# Mutating a minibinder for the SIS domain of glutamine--fructose-6-phosphate aminotransferase

The target is the SIS domain of glutamine--fructose-6-phosphate aminotransferase [isomerizing] from *Thermus thermophilus*.

Target sequence: LALDPREVDRVHVIACGTASYAGLYGKYLLETLARLPTEWDVASEYRYRDPVVDSRTLALAISQSGETIDTLEGLREAKRKGARSLGVINAKGSTLTREVEDVLYIHAGPEIGVASTKAYTAMLVAMALLAVWFGRARGA

Starting binder sequence: NKEFEKMIKKANRVFDLALKFTAELLKEAKSKIKKKEYRQQIEEIKEAKKLTKKLFEKMAKADQ

The two are predicted to dock like this:
Amino acid sequence: LALDPREVDRVHVIACGTASYAGLYGKYLLETLARLPTEWDVASEYRYRDPVVDSRTLALAISQSGETIDTLEGLREAKRKGARSLGVINAKGSTLTREVEDVLYIHAGPEIGVASTKAYTAMLVAMALLAVWFGRARGA
Amino acid sequence: NKEFEKMIKKANRVFDLALKFTAELLKEAKSKIKKKEYRQQIEEIKEAKKLTKKLFEKMAKADQ
Repeated sequence: LALDPREVDRVHVIACGTASYAGLYGKYLLETLARLPTEWDVASEYRYRDPVVDSRTLALAISQSGETIDTLEGLREAKRKGARSLGVINAKGSTLTREVEDVLYIHAGPEIGVASTKAYTAMLVAMALLAVWFGRARGA
Repeated sequence: NKEFEKMIKKANRVFDLALKFTAELLKEAKSKIKKKEYRQQIEEIKEAKKLTKKLFEKMAKADQ
């Protein structure tokens, strides 16, 4: 990842559906493991709240498909306001992968061999990994 | 290694909260579709907890 975790003061989680639940628990992981202030928001409402964003805000978009329009629009709004961006995405080559500065691909089912139905599991693990990465880089 | 043990413990607290909250959502769900979704989420959280522990242990070894 090109992102420097020490340049991030806060996180805005942008997701829909099941991904939004993963984002909620990701908020708790980031707060607990990294002491990183994290706002959790439903993507369909995020862009209409006039979110408080600056250059030290990370917009964390979570999406299985990378094509969820509300998530894309929320991310676009955060980027327009100067946020850094990271996508936690399962689908390669999706629109979201092309619009974030960094992508963390979830590889559902690498030990199983068949296309995984466990995207939520992978999202949760990705959130835990990010929390550790931020926590270690920030000395938490 | 103690650093990663703390991280695993903290992560487990969050996953246990997620399991508890999702179980409450399952109890309150009124539709078959929602109940099925929450049951699946419970199983996926359990797997995430298992995989996260395994992964943090690998990271501790690789870091040293």

Every structure and binding effect described here is a computed prediction, not a measurement.

## Phe4Trp

Phe4, early in the binder's first helix, rests against the target's Arg136. What happens when it becomes a larger aromatic, tryptophan?

Predicted binding is stronger, and this mutant becomes the best design so far. Trp4 keeps the contact with Arg136 and also reaches the target's Val132. Its broader ring probably covers more nonpolar surface while still lying against the arginine.

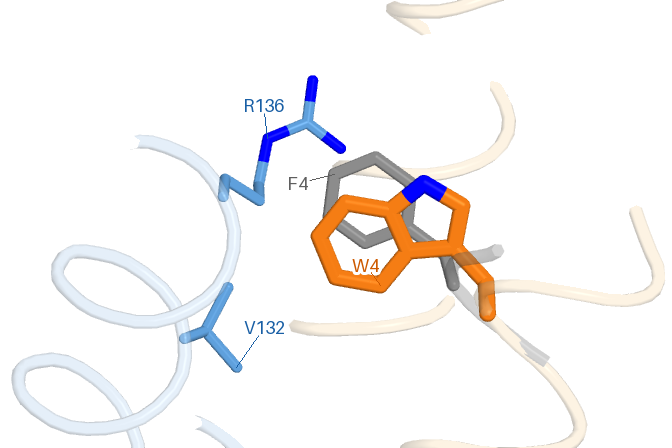
Phe4Trp, with the old side chain in gray, the new one in orange, and the target's Val132 and Arg136 in blue. Here and below, any dashes link polar atoms that lie close in one sampled model; the text follows the consensus of the predictions, so the two can differ.

## Trp4Asp

The binder's Trp4 touches target residues Val132 and Arg136. Would a negatively charged aspartate suit that arginine?

The mutation weakens predicted binding, so tryptophan stays. Asp4 forms a salt bridge with Arg136 but loses Val132, while the binder's Thr52 gains contact with the target's Ala128. The charge pair apparently cannot repay the loss of the ring.

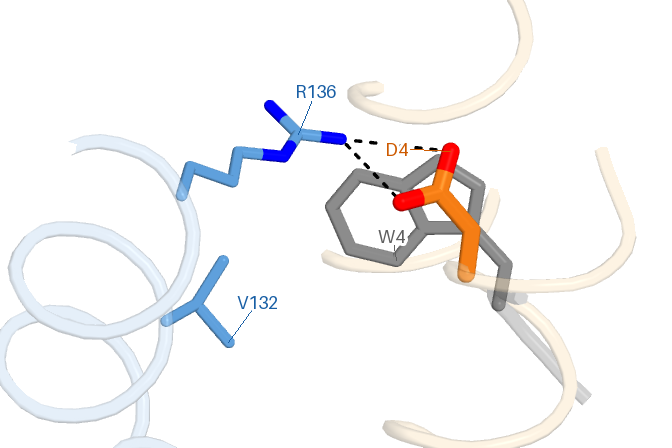
Trp4Asp beside the target's Val132 and Arg136.

## Ala48Ser/Leu55Pro

In the binder's second helix, Ala48 sits against the target's Thr121 and Leu124, and Leu55 against its Leu129. How do serine and proline fare in their places?

Predicted binding is much weaker, and the binder cannot be placed reliably on the target. Proline may disrupt the helix, and serine brings a hydroxyl to a largely nonpolar spot, but their effects cannot be separated. Neither is kept.

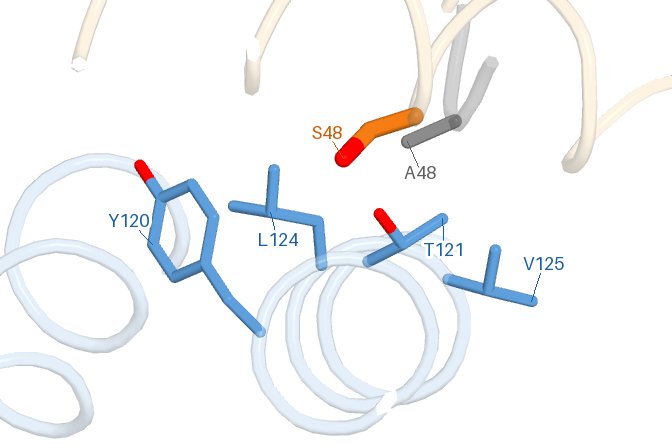
Ala48Ser with the target's Tyr120, Thr121, Leu124 and Val125.

## Ala18Leu/Phe21Met

On the binder's first helix, Ala18 meets the target's Tyr25, while Phe21 grazes the target's Tyr21 and Tyr25. What do leucine at 18 and methionine at 21 do?

They leave predicted binding far weaker and are dropped. Leu18 still meets Tyr25, and Met21 only brushes the target's Leu24. The binder's Phe15 gains Tyr25, but its Leu25 loses Tyr21, suggesting that the helix sits differently, perhaps because of the added bulk at 18.

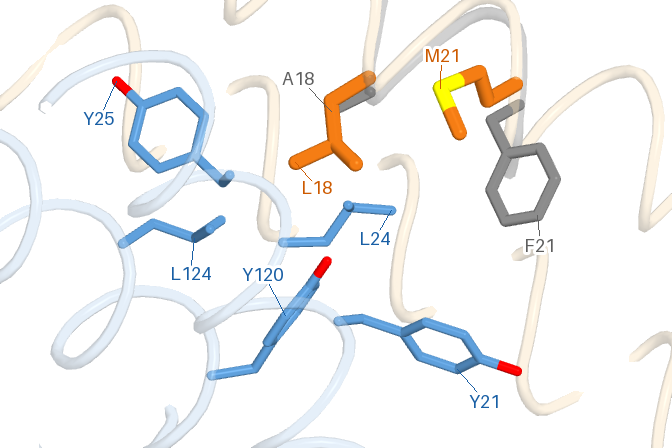
Ala18Leu/Phe21Met near the target's Tyr21, Leu24 and Tyr25.

## Val14Met

The binder's Val14, also on the first helix, nestles among the target's Tyr25, Tyr28 and Leu29. How does a longer, more flexible methionine compare?

With methionine, predicted binding is weaker, so valine remains. Met14 touches the same residues, and the contacts do not explain the difference. A compact side chain may simply fit here with less strain.

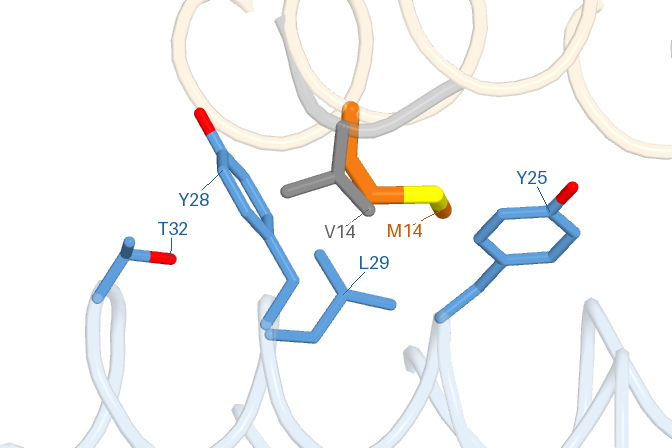
Val14Met among the target's Tyr25, Tyr28, Leu29 and Thr32.

## Ala18Met/Glu44Asp

The binder's Ala18 touches the target's Tyr25. Glu44, on the binder's second helix, lies against the target's Tyr120 and Thr121 and hydrogen-bonds to their backbone. What if the alanine grows to methionine and the glutamate shortens to aspartate?

Predicted binding weakens sharply, and the pair is set aside. Asp44 loses the side-chain hydrogen bonds, probably for lack of reach, though its backbone still bonds to Thr121. Met18 adds the target's Leu29, but binder residues Leu17 and Leu25 lose the target's Tyr28 and Tyr21. Both mutations may contribute.

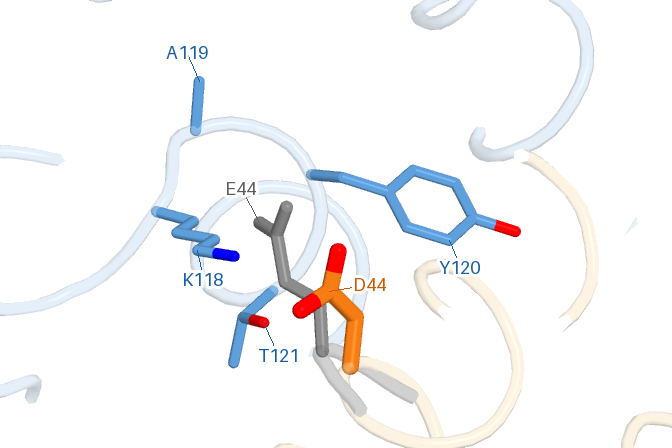
Glu44Asp with the target's Lys118, Ala119, Tyr120 and Thr121.

## Ala18Met/Glu44Asn

Methionine again replaces the binder's Ala18 beside the target's Tyr25, and Glu44, bonded to the backbone of the target's Tyr120 and Thr121, becomes asparagine. How does a neutral amide do?

This mutant's predicted binding is much weaker than that of the best design so far, which stands. No dependable bound structure emerges. Asparagine is both shorter than glutamate and uncharged, which could compound any crowding from Met18.

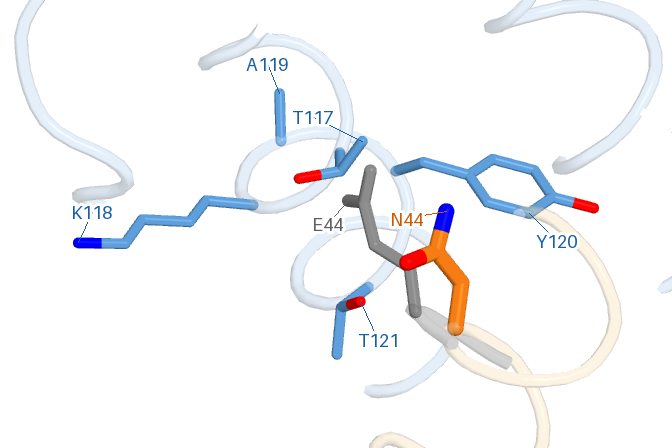
Glu44Asn alongside target residues Thr117 through Thr121.

## Lys10Gln/Tyr38Met

Lys10, in the binder's first helix, lies across the target's Thr32 and Leu33. Tyr38, in its second, lightly touches the target's Tyr21. What comes of swapping in glutamine and methionine, respectively?

The result is weaker predicted binding, and neither mutation is carried forward. Gln10 keeps the same neighbors, while Met38 has no lasting contact with the target. Losing either the aromatic ring or lysine's long, charged side chain could matter, but the contacts leave the cause open.

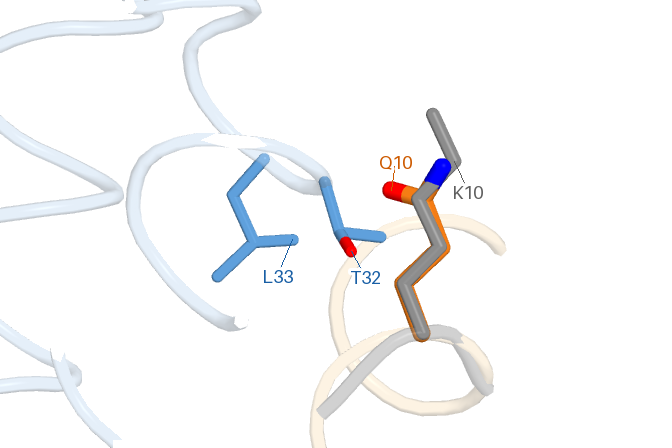
Lys10Gln next to the target's Thr32 and Leu33.

## Val14Tyr/Leu25Trp

On the binder's first helix, Val14 contacts the target's Tyr25, Tyr28 and Leu29, and Leu25 contacts its Tyr21. How does this aromatic surface respond to tyrosine at 14 and tryptophan at 25?

Predicted binding becomes far weaker, with no trustworthy placement of the binder, and both mutations are discarded. One or both rings may be too large to let the helix settle against the target.

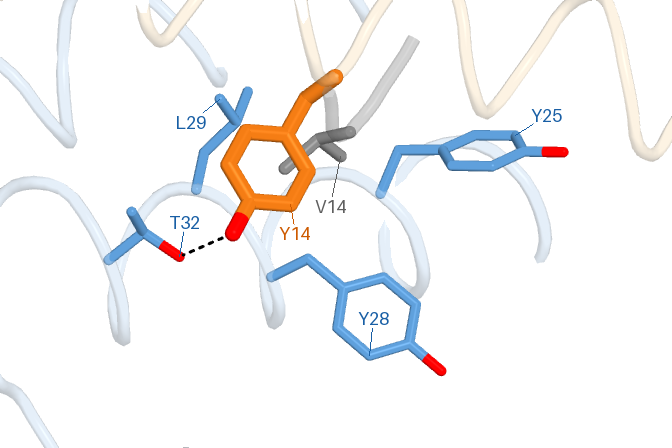
Val14Tyr with the target's Tyr25, Tyr28, Leu29 and Thr32.

## Met7Tyr/Leu55Ala

Met7, in the binder's first helix, touches the target's Leu33 and Val132, and Leu55, in its second, touches the target's Leu129. What happens with tyrosine at 7 and alanine at 55?

Together they strengthen predicted binding, joining Trp4 in the best design so far. Tyr7 retains methionine's partners, leans on the target's Arg136 and hydrogen-bonds to its backbone. The binder's Glu3 also gains a salt bridge to that arginine, while Ala55 only skims Leu129. The new contacts may outweigh the reduced packing at 55, though neither mutation is tested alone.

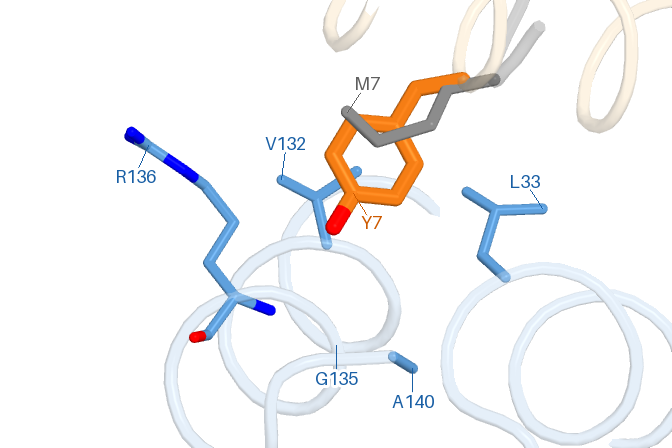
Met7Tyr near the target's Leu33, Val132 and Arg136.

## Glu44Gln/Thr52Leu

In the binder's second helix, Glu44 hydrogen-bonds to the target's Tyr120 and Thr121, and Thr52 rests on its Ala128. What is the effect of glutamine at 44 with leucine at 52?

Predicted binding is weaker, so the pair is dropped. Gln44's side chain bonds instead to the backbone of the target's Ser116 and Thr117. Leu52 adds the target's Leu129, but the binder's Phe56 loses the target's Leu33 and Ala128. Either the shifted hydrogen bonds or crowding of Phe56 could be responsible.

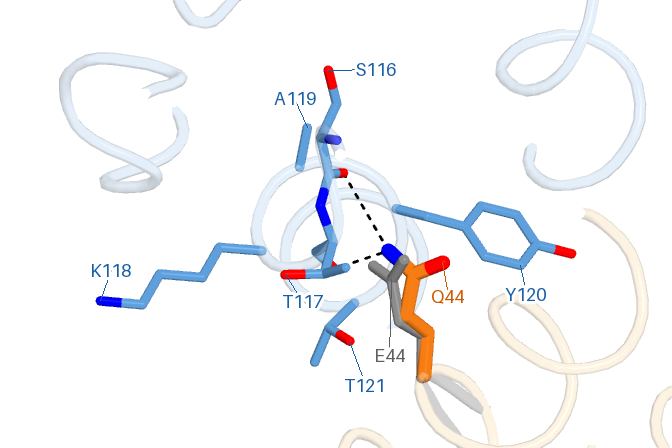
Glu44Gln beside target residues Ser116 through Thr121.

## Leu25Lys/Gln40Glu

The binder's Leu25 meets the target's Tyr21, and Gln40, on its second helix, just reaches the target's Thr117. Does it matter if they become charged, as lysine and glutamate?

Predicted binding is about the same, and the best design so far is retained. Lys25 still lies against Tyr21, plausibly using its hydrocarbon stem in place of leucine's. Glu40 makes no persistent contact with the target.

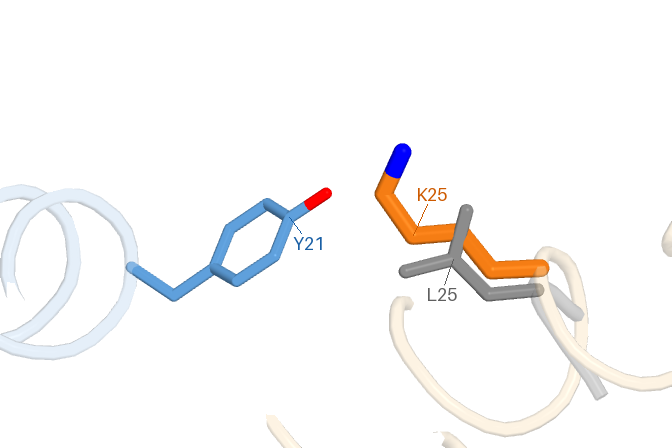
Leu25Lys beside the target's Tyr21.

## Tyr7Asp/Thr52Ile

The binder's Tyr7 touches the target's Leu33, Val132 and Arg136 and bonds to the arginine's backbone, while Thr52 touches the target's Ala128. How do aspartate at 7 and isoleucine at 52 compare?

Much weaker predicted binding rules this mutant out. Asp7 keeps Leu33 and forms a salt bridge with Arg136, but gives up Val132 and the backbone bond. Ile52 adds the target's Val125, while the binder's Phe56 loses Leu33 and Ala128. The missing ring and the disturbed packing may both be costly.

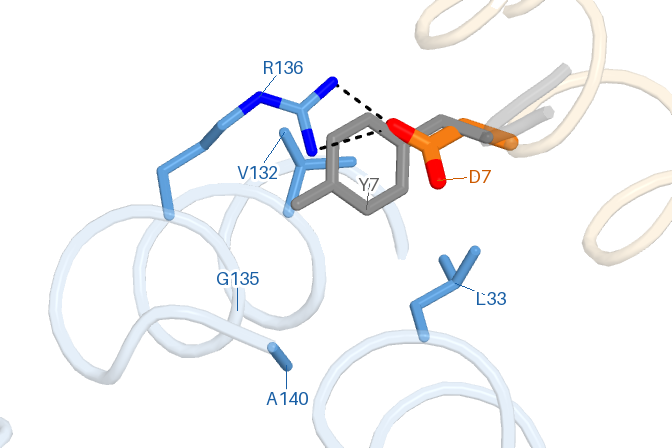
Tyr7Asp with the target's Leu33, Val132 and Arg136.

## Trp4Gln

The binder's Trp4 covers the target's Val132 and Arg136. What if it becomes glutamine, which is polar but uncharged?

Predicted binding is far weaker, and tryptophan stays. Gln4 finds no stable partner on the target, and the binder's distant Glu44 loses its packing against the target's Thr121. Together with the aspartate mutant, this suggests that position 4 needs a broad aromatic surface.

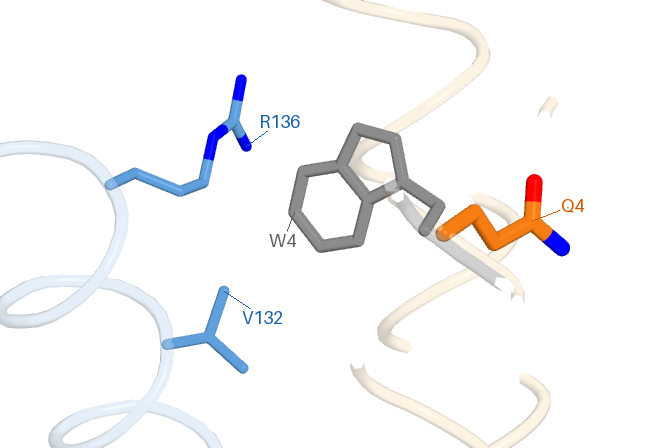
Trp4Gln next to the target's Val132 and Arg136.

## Ala18Met/Ala29Ser

The binder's Ala18 faces the target's Tyr25, whereas Ala29 sits in a binder loop with no regular target contact. What follows from methionine at 18 and serine at 29?

The pair weakens predicted binding and is not kept. Ser29 stays off the interface, and Met18 adds the target's Leu29. However, binder residues Leu17 and Leu25 lose the target's Tyr28 and Tyr21, and Glu44 loses its bond to the target's Tyr120 backbone. The longer side chain at 18 may be acting as a wedge.

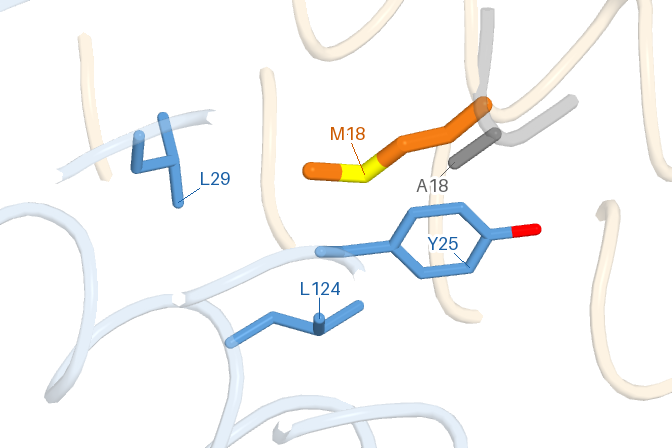
Ala18Met with the target's Tyr25, Leu29 and Leu124.

## Val14Leu/Glu47Tyr

In the best design so far, Val14 contacts the target's Tyr28 and Leu29, and Glu47, on the binder's second helix, contacts the target's Thr121. How do leucine at 14 and tyrosine at 47 fare?

Predicted binding comes out much weaker, so neither is adopted. Tyr47 still touches Thr121 and Leu14 adds the target's Thr32, but the binder's Leu17 and Leu25 lose the target's Tyr28 and Tyr21. Limited room at 14 would fit the methionine and tyrosine mutants too, although Tyr47 may share the blame.

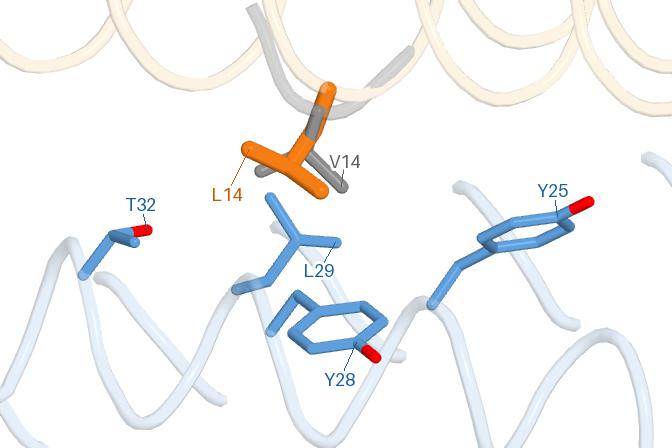
Val14Leu among the target's Tyr25, Tyr28, Leu29 and Thr32.

## Lys6Asn/Phe21Ile

On the binder's first helix, Lys6 has no consistent target contact, and Phe21 only grazes the target's Tyr21 and Tyr25. What changes with asparagine at 6 and isoleucine at 21?

Predicted binding is stronger, and both mutations enter the best design so far. Asn6 remains uninvolved, Ile21 brushes the target's Tyr25 and Tyr28, and the binder's Val14 gains the target's Thr32. The helix may settle more comfortably, but these small shifts do not clearly explain the gain or assign it to either mutation.

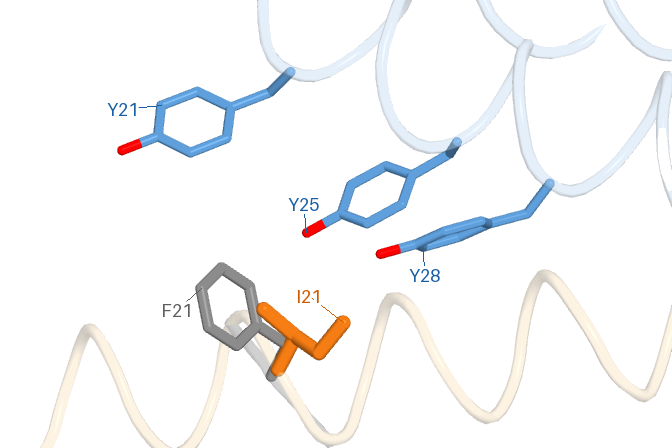
Phe21Ile near the target's Tyr21, Tyr25 and Tyr28.

## Gln40Ser/Glu44Gln

The binder's Gln40 now has no regular partner, while Glu44 touches the target's Thr117 and hydrogen-bonds to its Tyr120 and Thr121. What do serine at 40 and glutamine at 44 do?

Predicted binding is essentially unchanged, and the pair is not carried forward. Ser40 lightly touches Thr117, and Gln44 bonds to the backbone of Thr117, Tyr120 and Thr121. Glutamine matches glutamate's length, so reach and hydrogen bonding may matter more here than charge.

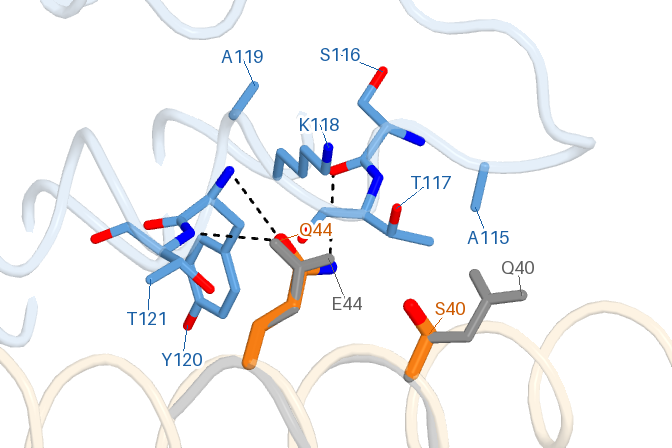
Gln40Ser/Glu44Gln alongside target residues Ala115 through Thr121.

## Ala18Met

The binder's Ala18 still rests against the target's Tyr25. What does methionine do here on its own?

It makes predicted binding weaker, so alanine stays. Met18 gains the target's Leu29, but the binder's Leu25 loses the target's Tyr21, and Glu44 loses its bond to the target's Tyr120 backbone. Bulk here seems to pry other contacts apart. The larger losses with Asp44 or Asn44 hint that shortening Glu44 adds its own cost, though those mutants come from an earlier design.

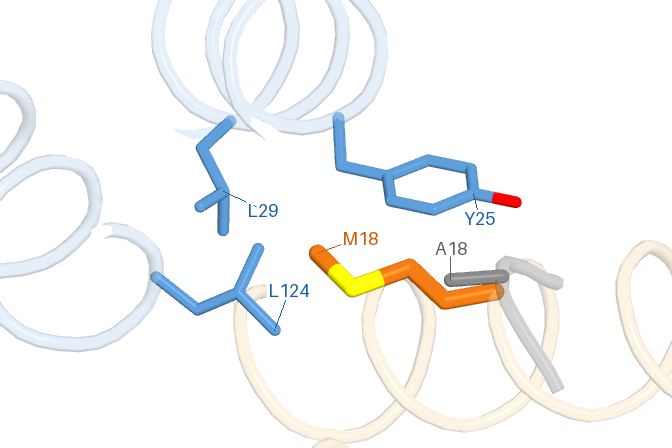
Ala18Met beside the target's Tyr25, Leu29 and Leu124.

## Phe4Trp/Lys6Asn/Met7Tyr/Phe21Ile/Leu55Ala

The best design overall carries these five mutations. Its predicted binding is much stronger than the starting binder's, and its interface is modelled with confidence.

Final binder sequence: NKEWENYIKKANRVFDLALKITAELLKEAKSKIKKKEYRQQIEEIKEAKKLTKKAFEKMAKADQ

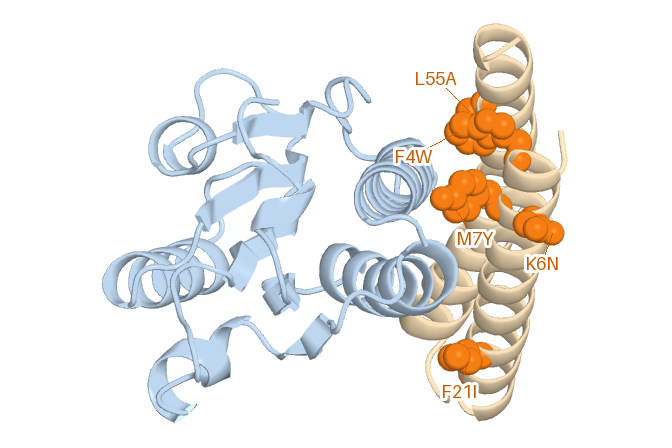
The final complex, with the target in pale blue, the binder in pale orange, and side chains that differ from the start as orange spheres.

## What this target wants from a binder

Around the target's Leu33, Val132 and Arg136, the predictions favor large aromatics: tryptophan at binder position 4 and, in a design that also carries Ala55, tyrosine at 7. The binder's Glu3 and Asp63 supply salt bridges to Arg136, and mutants that trade either ring for another salt bridge have weaker predicted binding.

Against the target's Tyr25, Tyr28 and Leu29, they favor small nonpolar side chains, with valine at binder position 14 and alanine at 18. These appear to let the binder's Leu17 and Leu25 stay in contact. Nearby, Ile21 is favored together with Asn6.

At the backbone of the target's Tyr120 and Thr121, the preference is for a hydrogen-bonding side chain of glutamate's length at binder position 44. Glutamine holds level when paired with Ser40, though not with Leu52. Further along, binder residues Ile45, Ala48, Leu51, Thr52, Phe56 and Met59 cover the nonpolar face running from the target's Leu124 to Val132.

The predictions argue against replacing the ring at binder position 4 with a polar side chain or adding bulk at 14 or 18. Less directly, the paired mutants caution against aspartate at 7, shorter side chains at 44, larger ones at 52, and proline within the second helix. They repeatedly disfavor mutants that gain a local contact at the expense of the fit elsewhere.